The target was a DUF4974 domain-containing protein from Paludibacter: MNYRKWTLTFFFITTFTVAQSQNIGKTKLEWNYNGTLDNVLKAIGDDYNIHFVYDSLQLQNINVTYYAFEENTLSRLFDEWKNQWNLFSYVEKDRTVLITNKPLTHNERKERITELTKK

The starting binder was an antibody Fv: VH: QVQLVQSGAEVKKPGSSVKVSCKASGGSSSSRSVYISWVRQAPGQGLEWMGGIRPRYGLINYAQKFQGRVTITADESTSTAYMELSSLRSEDTAVYYCARYNRKTKEQVWGQGTTVTVSS VL: DIQMTQSPSSVSTSVGDRVTITCRASQDVGKHFAWYQQKPGKAPKLLIYDVTKLQSGVPSRFSGSGSGTDFTLTISTLQPEDFATYYCQQAFGASPTFGGGTKVDIK

Structure prediction before any mutation:
Amino acid sequence: MNYRKWTLTFFFITTFTVAQSQNIGKTKLEWNYNGTLDNVLKAIGDDYNIHFVYDSLQLQNINVTYYAFEENTLSRLFDEWKNQWNLFSYVEKDRTVLITNKPLTHNERKERITELTKK
Amino acid sequence: QVQLVQSGAEVKKPGSSVKVSCKASGGSSSSRSVYISWVRQAPGQGLEWMGGIRPRYGLINYAQKFQGRVTITADESTSTAYMELSSLRSEDTAVYYCARYNRKTKEQVWGQGTTVTVSS
Amino acid sequence: DIQMTQSPSSVSTSVGDRVTITCRASQDVGKHFAWYQQKPGKAPKLLIYDVTKLQSGVPSRFSGSGSGTDFTLTISTLQPEDFATYYCQQAFGASPTFGGGTKVDIK
């Protein structure tokens, strides 16, 4: 069985290379992220090509620090957010992660994504 | 091709502050994948990372040694990053470099350095 | 912070020689490791990232090896422009840290 190889590169001064994980939950954070959860999700989304969908007002008062040496995966962070802040993370199609402040059914997730993303 | 130009040399007294600028010009200035670090080098000594910023999202990290004395900011409209070091001491005499890294292109560019001399 | 111990601190050598510089991290840094070159009065220049990968424009006489805590920079056939100070750097910890440097001088 061939494991997909994630290239781990830590960056403040060095060249950075990130392989996109096929399983979003197994995405390993290779950067230090320090700020509001709102800003951190924008940065993680750009770094790993993940479309986070959420109400920014719900995340602006949450401050987080994630260090690369902690070997955080997104699934581990999803659990932390649920346990600490009652935030529910749903991995959806097209590399989309919906984050809500209450549990949602499958149909409610689709409606919420549409509501939060506008063309 | 991106180039970084830093502000000129400064002579400071102990207890004062210094603010060094680092302006990016040329090439693509896309900020989405850009990180700016500040690194200093005392005379005859090695390299010391002070902190860094991801300007697009305002994410900032400081080395523990400088926490409370260093402030790193960026102005995306002018493509300029700033590092301010307060409560200067003689051991802060060094060349201060900014370094810009673009995660997508893998380019790393350094400024020319700014000499800060702290003397009584 | 992760300490980086570089050796030797200096080496006197000649054009054409093989030069080997070692660096030891105080803890496992995985592949979060780089080598830099610095000439007097100039900013550092990235040579090697992710332990073994050459930065664009770096000559193939430079190579990096190692894993975990022990890393090596090798210059296979030293050229006149290679006289400089070399720094290792880890980027695994909360703060990147550099080794103390290795000055490569003409004999």
């Amino acid at each position: 069985m061939n494991y997909r190889k994630w290239t781990l590169t830590f960056f403040f001064i060095t060249t950075f290379t990130v392989a996109q994980s096929q399983n979003i939950g197994k995405t390993k954070l290779e950067w230090n992220y320090n700020g509001t959860l709102d800003n951190v999700l924008k940065a993680i989304g750009d770094d790993y090509n993940i479309h986070f969908v959420y109400d920014s007002l719900q995340l602006q008062n949450i401050n987080v620090t994630y260090y690369a040496f902690e070997e955080n995966t997104l699934s581990r962070l999803f659990d932390e957010w649920k346990n600490q802040w009652n935030l529910f993370s749903y991995v959806e199609k097209d590399r989309t992660v919906l984050i809500t402040n209450k549990p949602l059914t499958h149909n409610e997730r689709k409606e919420r994504i549409t509501e939060l993303t506008k063309k | 091709q991106v180039q970084l130009v830093q502000s000129g040399a400064e002579v400071k007294k102990p207890g004062s502050s210094v603010k060094v600028s680092c302006k990016a010009s040329g090439g693509s200035s896309s900020s989405r994948s850009v990180y700016i670090s500040w690194v200093r080098q005392a005379p005859g000594q090695g390299l010391e990372w002070m902190g860094g910023i991801r300007p697009r999202y305002g994410l900032i990290n400081y080395a523990q040694k400088f926490q409370g004395r260093v402030t790193i900011t960026a102005d995306e409209s002018t493509s300029t990053a700033y590092m301010e070091l307060s409560s200067l001491r003689s051991e802060d005499t060094a060349v201060y470099y900014c370094a810009r890294y673009n995660r997508k292109t893998k380019e790393q560019v350094w400024g020319q350095g700014t000499t800060v001399t702290v003397s009584s | 912070d992760i300490q980086m111990t570089q050796s030797p601190s200096s080496v006197s050598t000649s054009v054409g020689d093989r030069v080997t510089i070692t660096c030891r991290a105080s803890q496992d840094v995985g592949k979060h490791f780089a080598w830099y070159q610095q000439k007097p009065g100039k900013a550092p220049k990235l040579l090697i990232y992710d332990v073994t990968k050459l930065q664009s424009g770096v000559p193939s006489r430079f190579s990096g090896s190692g894993s975990g805590t022990d890393f090596t920079l090798t210059i296979s056939t030293l050229q006149p422009e290679d006289f400089a100070t070399y720094y290792c750097q880890q980027a695994f910890g909360a703060s990147p840290t550099f080794g103390g440097g290795t000055k490569v001088d003409i004999k």

HC and LC mark the binder's heavy and light chains, each numbered sequentially, and residues without a chain label belong to the target. The starting site took in a stretch from L8 to F16, loop residues W31, N32 and Y67, strand residue N34, helical F69, and a helix face from N39 to the acidic D46 and D47. All structures and outcomes here were computed, and none was measured in the lab.

## Mutant 1: LC F92A/A94R

With LC F92A/A94R in CDR-L3, predicted affinity stayed about where it was. Position 92 traded ring packing on F69 for a backbone hydrogen bond to it. At LC 94, arginine kept Y67 and reached F69, but a backbone bond to N32 disappeared. The pose shifted, and gains may have offset losses.

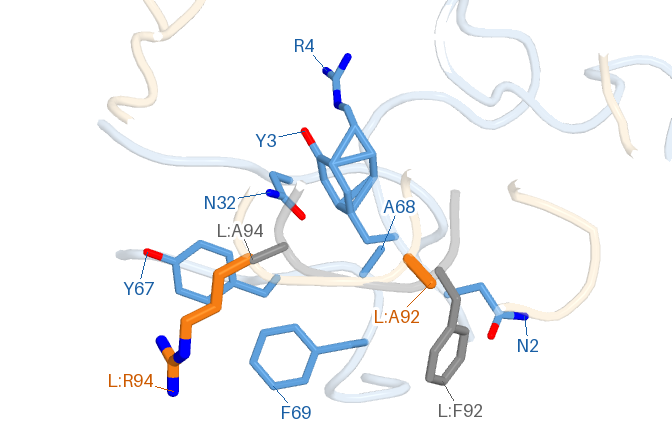
LC F92A/A94R near N32, Y67 and F69, with old side chains gray, new ones orange and target residues blue. These views use one predicted model apiece and draw its polar contacts as dashes; the text goes by what most predictions agree on, which may be fewer bonds.

## Mutant 2: HC G52P/L59F

HC G52P/L59F in CDR-H2 made the modelled binder far less sticky. The glycine had only grazed F12, while the leucine had rested on N39 and V40. No reliable pose emerged, so either a stiffened backbone or a bulky ring could have been responsible.

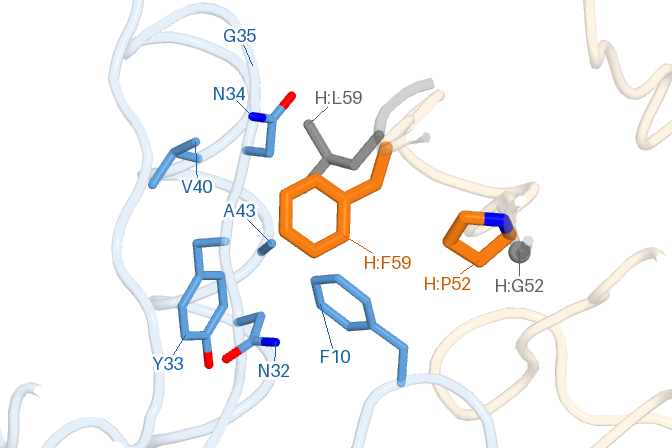
HC G52P/L59F near Y33, N34 and V40.

## Mutant 3: HC G58D

The HC G58D mutant brought no real predicted gain or loss. This CDR-H2 glycine had no lasting contact, and aspartate merely brushed N39 in a shifted pose. The starting design remained the parent.

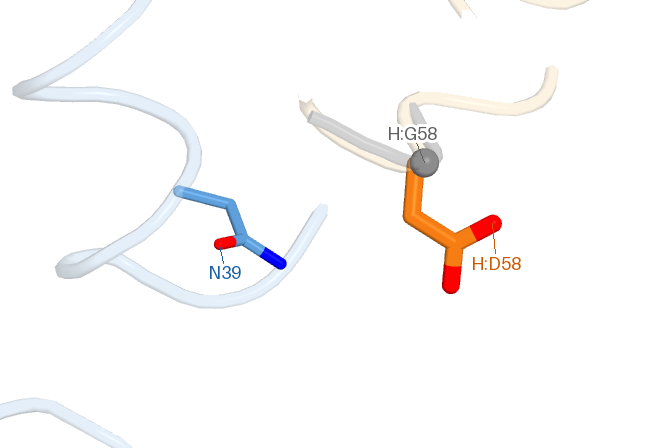
HC G58D beside N39.

## Mutant 4: HC I60Y, LC H32M

Combining HC I60Y with LC H32M was predicted to roughly match the parent. HC 60, in CDR-H2, kept its bond to N34, which used the backbone and so needed no particular side chain. In CDR-L1, histidine's packing on L8 and T9 became faint methionine contact with F12 and T14. The shifted pose gained contacts at F10, F11 and I13 but lost LC A94's bond to N32.

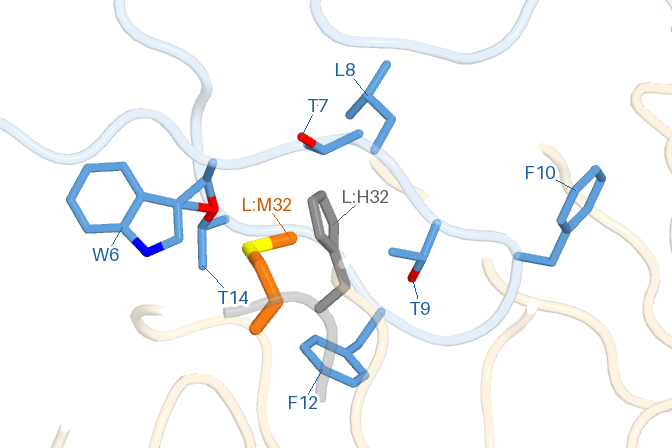
LC H32M near L8, T9, F12 and T14.

## Mutant 5: HC Y57L

HC Y57L ranked below the parent in predicted binding. The CDR-H2 tyrosine had lain across K42, A43 and D46, and leucine gave no dependable pose. A broad ring with a polar tip probably suited this partly charged helix face better.

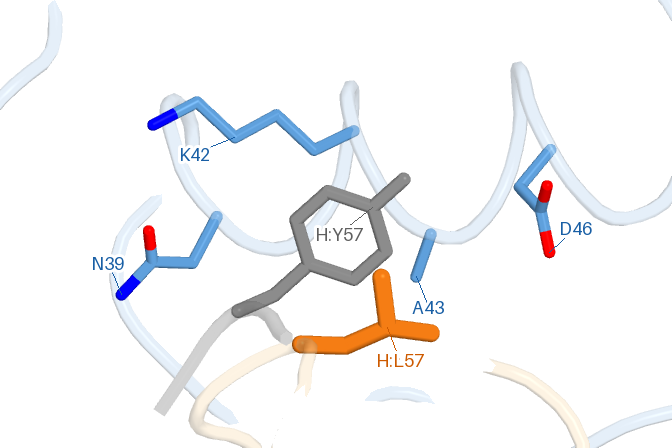
HC Y57L near K42, A43 and D46.

## Mutant 6: LC F92R

With LC F92R, computed affinity was essentially unchanged. Arginine preserved the packing on F69 and added a salt bridge to E71. Exposed charge pairs often contribute little, since both partners must shed water to form them.

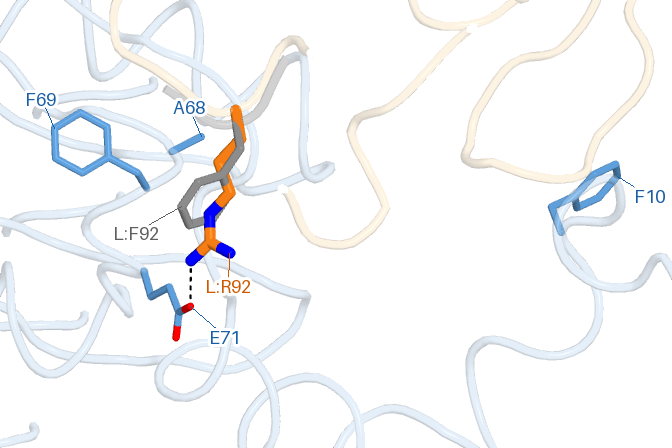
LC F92R near F69 and E71.

## Mutant 7: HC Y57I, LC Y49A

HC Y57I with LC Y49A left the binder less sticky in the prediction. Isoleucine touched N39, K42 and A43 but missed D46, while the LC framework alanine nearly let go of T15. The shifted pose gained hydrogen bonds to D46 and T15 but lost HC I60's bond to N34. Losing either tyrosine could have mattered.

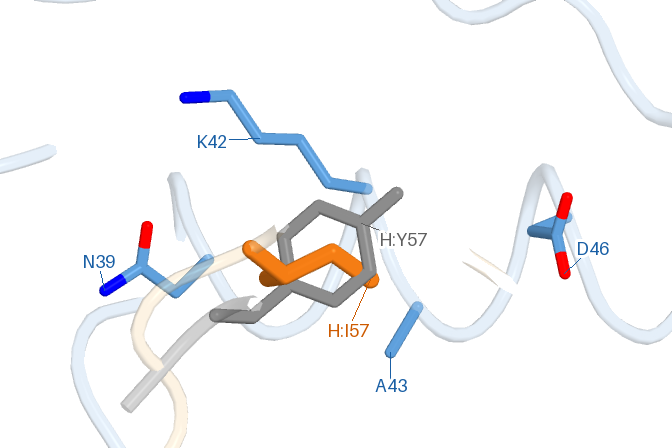
HC Y57I near N39, K42, A43 and D46.

## Mutant 8: HC N61V/Y101V

The HC N61V/Y101V mutant was predicted to bind worse and was dropped. The CDR-H2 asparagine had touched F12. The CDR-H3 tyrosine had packed on T14 and T15 and bonded to the T15 and F16 backbone, which valine's side chain cannot do. Without a trustworthy pose, the cause stayed uncertain.

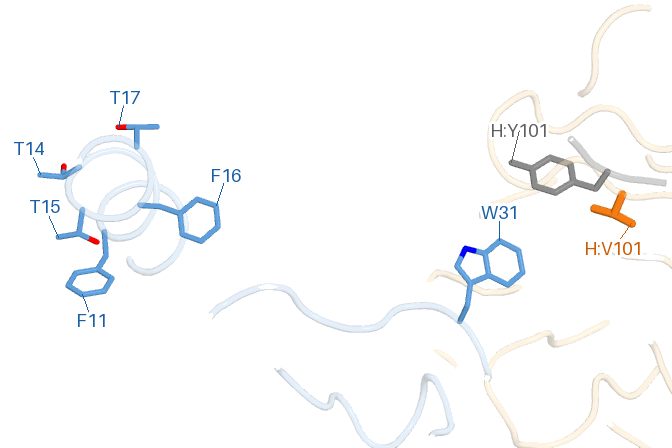
HC Y101V near T14, T15 and F16.

## Mutant 9: HC Y57N/L59P

Adopting HC Y57N/L59P would have meant much weaker predicted binding than the parent's. It replaced two CDR-H2 side chains that together covered N39, V40, K42, A43 and D46, and no convincing pose formed. Asparagine offers less surface, and proline may have distorted the loop.

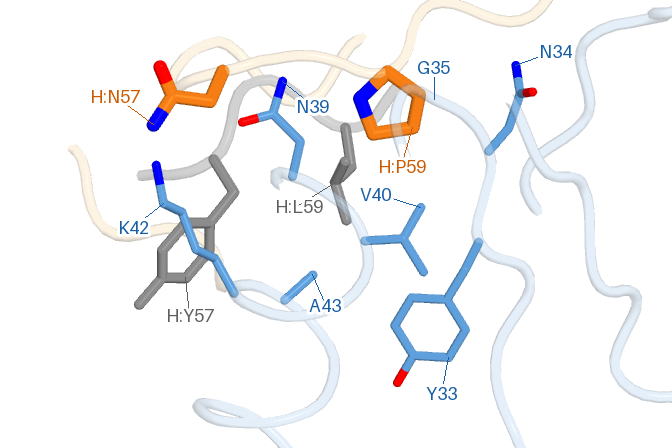
HC Y57N/L59P near N39, V40, K42 and A43.

## Mutant 10: HC R54T, LC A91F

HC R54T with LC A91F ranked far above the parent in predicted binding and replaced it. The CDR-H2 arginine's salt bridge to D47 vanished, as did the CDR-L3 alanine's contact with F10, and neither new residue held a steady contact. Instead the pose shifted: HC S33 bonded to D47, HC K104 bonded to the D46 backbone, and HC Y57 packed on N39. The benefit seemed indirect and could not be assigned to either substitution.

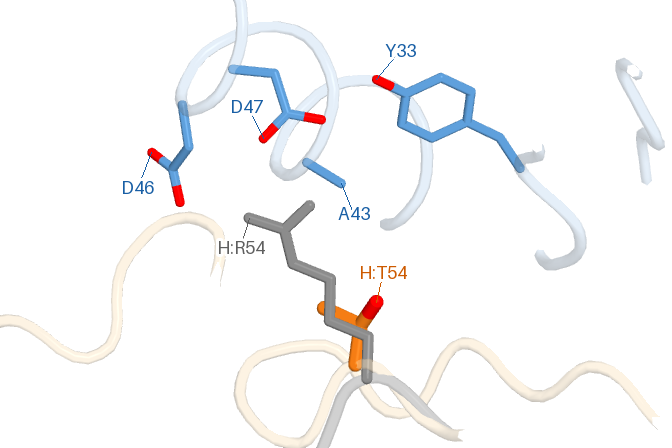
HC R54T near Y33, D46 and D47.

## Mutant 11: HC L59Y, LC K53M

With HC L59Y and LC K53M, predicted affinity fell sharply. LC 53, in CDR-L2, had no steady contact either way. Tyrosine left leucine's spot on N39 and V40 for N32, Y33 and N34, suggesting a poor fit. Despite new contacts at W31 and D46, HC Y57, HC I60 and HC K104 all lost hydrogen bonds.

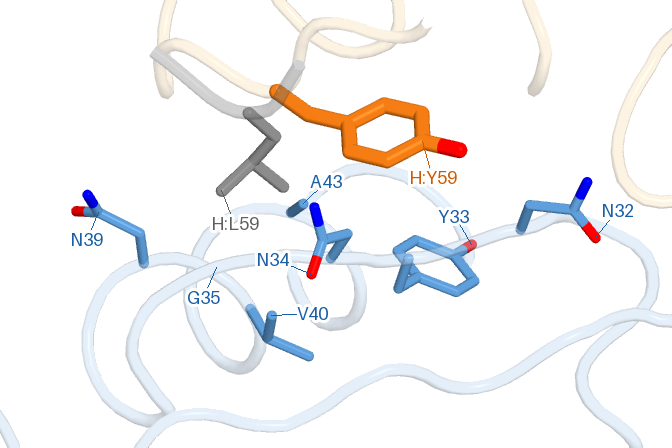
HC L59Y near N32, Y33, N34, N39 and V40.

## Mutant 12: LC G93R

LC G93R made the modelled binder less sticky. Arginine reached F69, but the CDR-L3 glycine's backbone bond to N32 disappeared. So did LC A94's bond to N32, HC I60's bond to N34 and LC H32's packing on E30. Glycine may have let the loop settle closer.

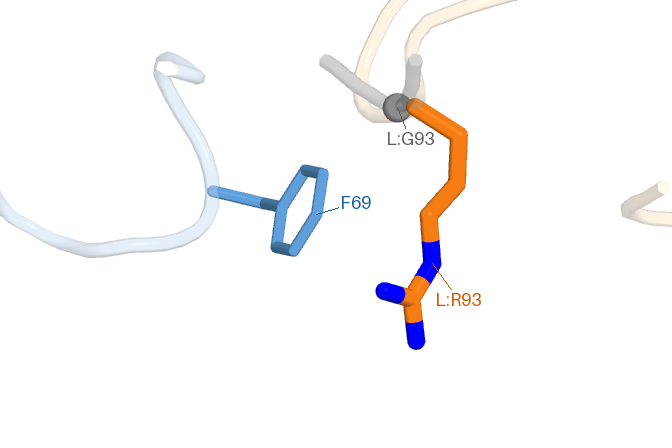
LC G93R beside F69.

## Mutant 13: HC T54M

The HC T54M mutant was predicted to bind better and became the parent. Where threonine had made no lasting contact, the longer, flexible methionine reached Y33. HC L59 also picked up N34. This packing apparently outweighed contacts lost elsewhere with D47, W31 and N39.

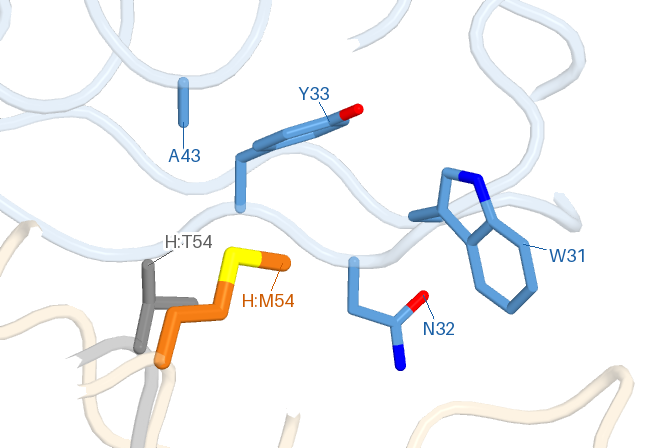
HC T54M near W31, Y33 and A43.

## Mutant 14: HC R103L, LC P96Y

Combining HC R103L with LC P96Y was predicted to outperform the parent, and both were carried forward. In CDR-H3, leucine kept arginine's packing on W31 but gave up its salt bridge to D47. In CDR-L3, proline had no steady contact, whereas tyrosine packed on W31 and N32 and hydrogen-bonded to N32's backbone and side chain.

Elsewhere, HC S33 regained D47, HC Y35 regained W31 and HC R56 paired with D46. HC M54 lost Y33, HC L59 lost N34 and LC A94 lost its N32 bond. Enclosing W31 plausibly helped, though neither substitution was tested alone.

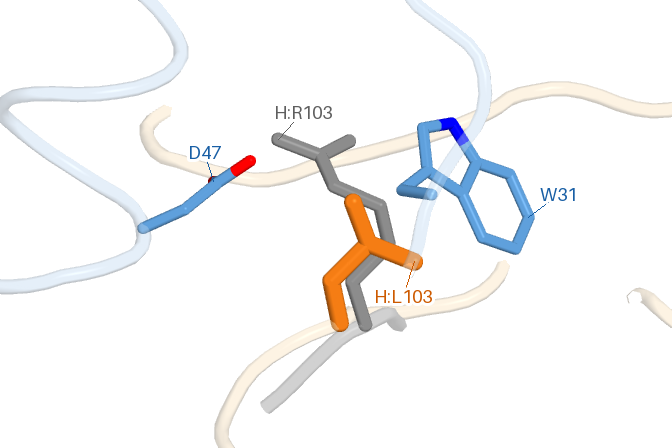
HC R103L near W31 and D47.

## Mutant 15: HC L59T

HC L59T ranked far below the parent in predicted binding. Threonine touched N34 instead of N39 and V40. As a lone substitution, it gave the clearest evidence that leucine's nonpolar reach mattered here.

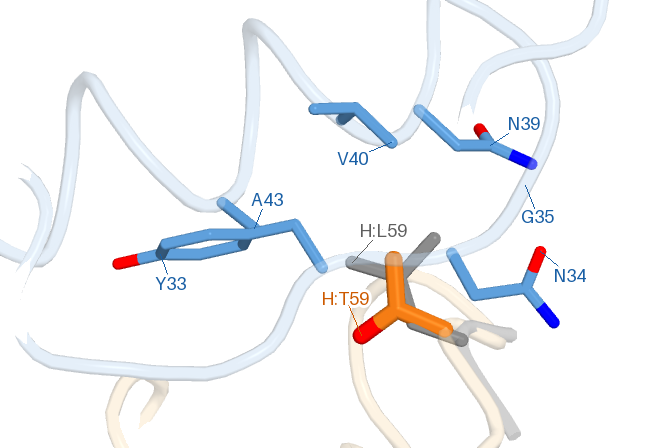
HC L59T near N34, N39 and V40.

## Mutant 16: LC F92L/G93D

With LC F92L/G93D, predicted affinity fell. Leucine still packed on A68 and F69 but lost the backbone bond to F69, and aspartate only grazed N32 and F69, without glycine's bond to N32. Despite gains at A43 and D47, HC I60's bond and LC Y96's packing on N32 were lost. The resemblance to LC G93R pointed to the missing glycine, without proving it.

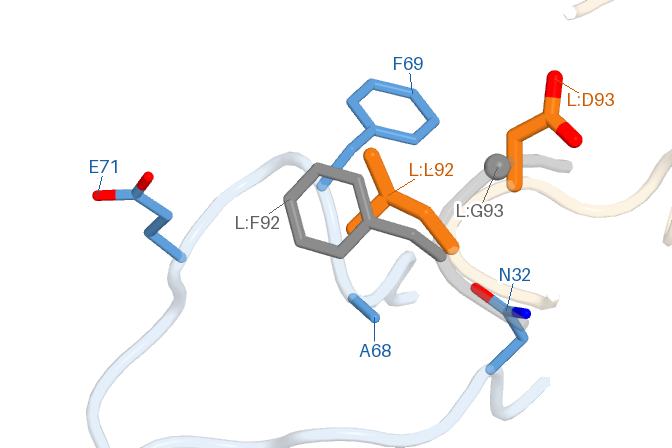
LC F92L/G93D near N32, A68 and F69.

## What the target wanted

Mutant 14 was the best overall, with a confidently modelled interface and far better predicted binding than the start. It carried HC R54M/R103L and LC A91F/P96Y: VH: QVQLVQSGAEVKKPGSSVKVSCKASGGSSSSRSVYISWVRQAPGQGLEWMGGIMPRYGLINYAQKFQGRVTITADESTSTAYMELSSLRSEDTAVYYCARYNLKTKEQVWGQGTTVTVSS VL: DIQMTQSPSSVSTSVGDRVTITCRASQDVGKHFAWYQQKPGKAPKLLIYDVTKLQSGVPSRFSGSGSGTDFTLTISTLQPEDFATYYCQQFFGASYTFGGGTKVDIK

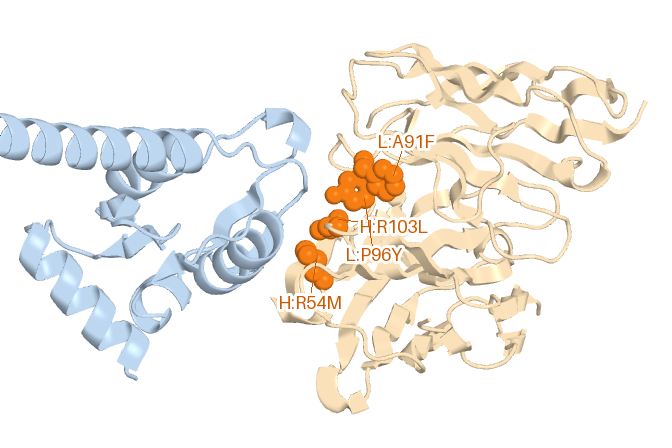
The final complex, with the target pale blue, the binder pale orange and side chains changed from the start as orange spheres.

The predictions favored aromatic and nonpolar side chains around W31, supplied by HC Y35, HC Y101, HC L103, LC F91 and LC Y96, with the last also bonding to N32. The early contacts with L8 through F16 were gone. Along the helix, they favored leucine at HC 59 against N39 and V40, and tyrosine at HC 57 across K42, A43 and D46. The acidic pair took basic or polar partners in HC R32, HC S33, HC R56 and HC K104.

Backbone bonds from HC I60 to N34 and from LC G93 to N32 also appeared worth protecting. Every mutant that replaced HC Y57, HC L59 or LC G93 was predicted to bind worse, making those the substitutions to avoid. Salt bridges alone were a poor guide: adding one to E71 changed little, and two improved mutants each gave one up at D47.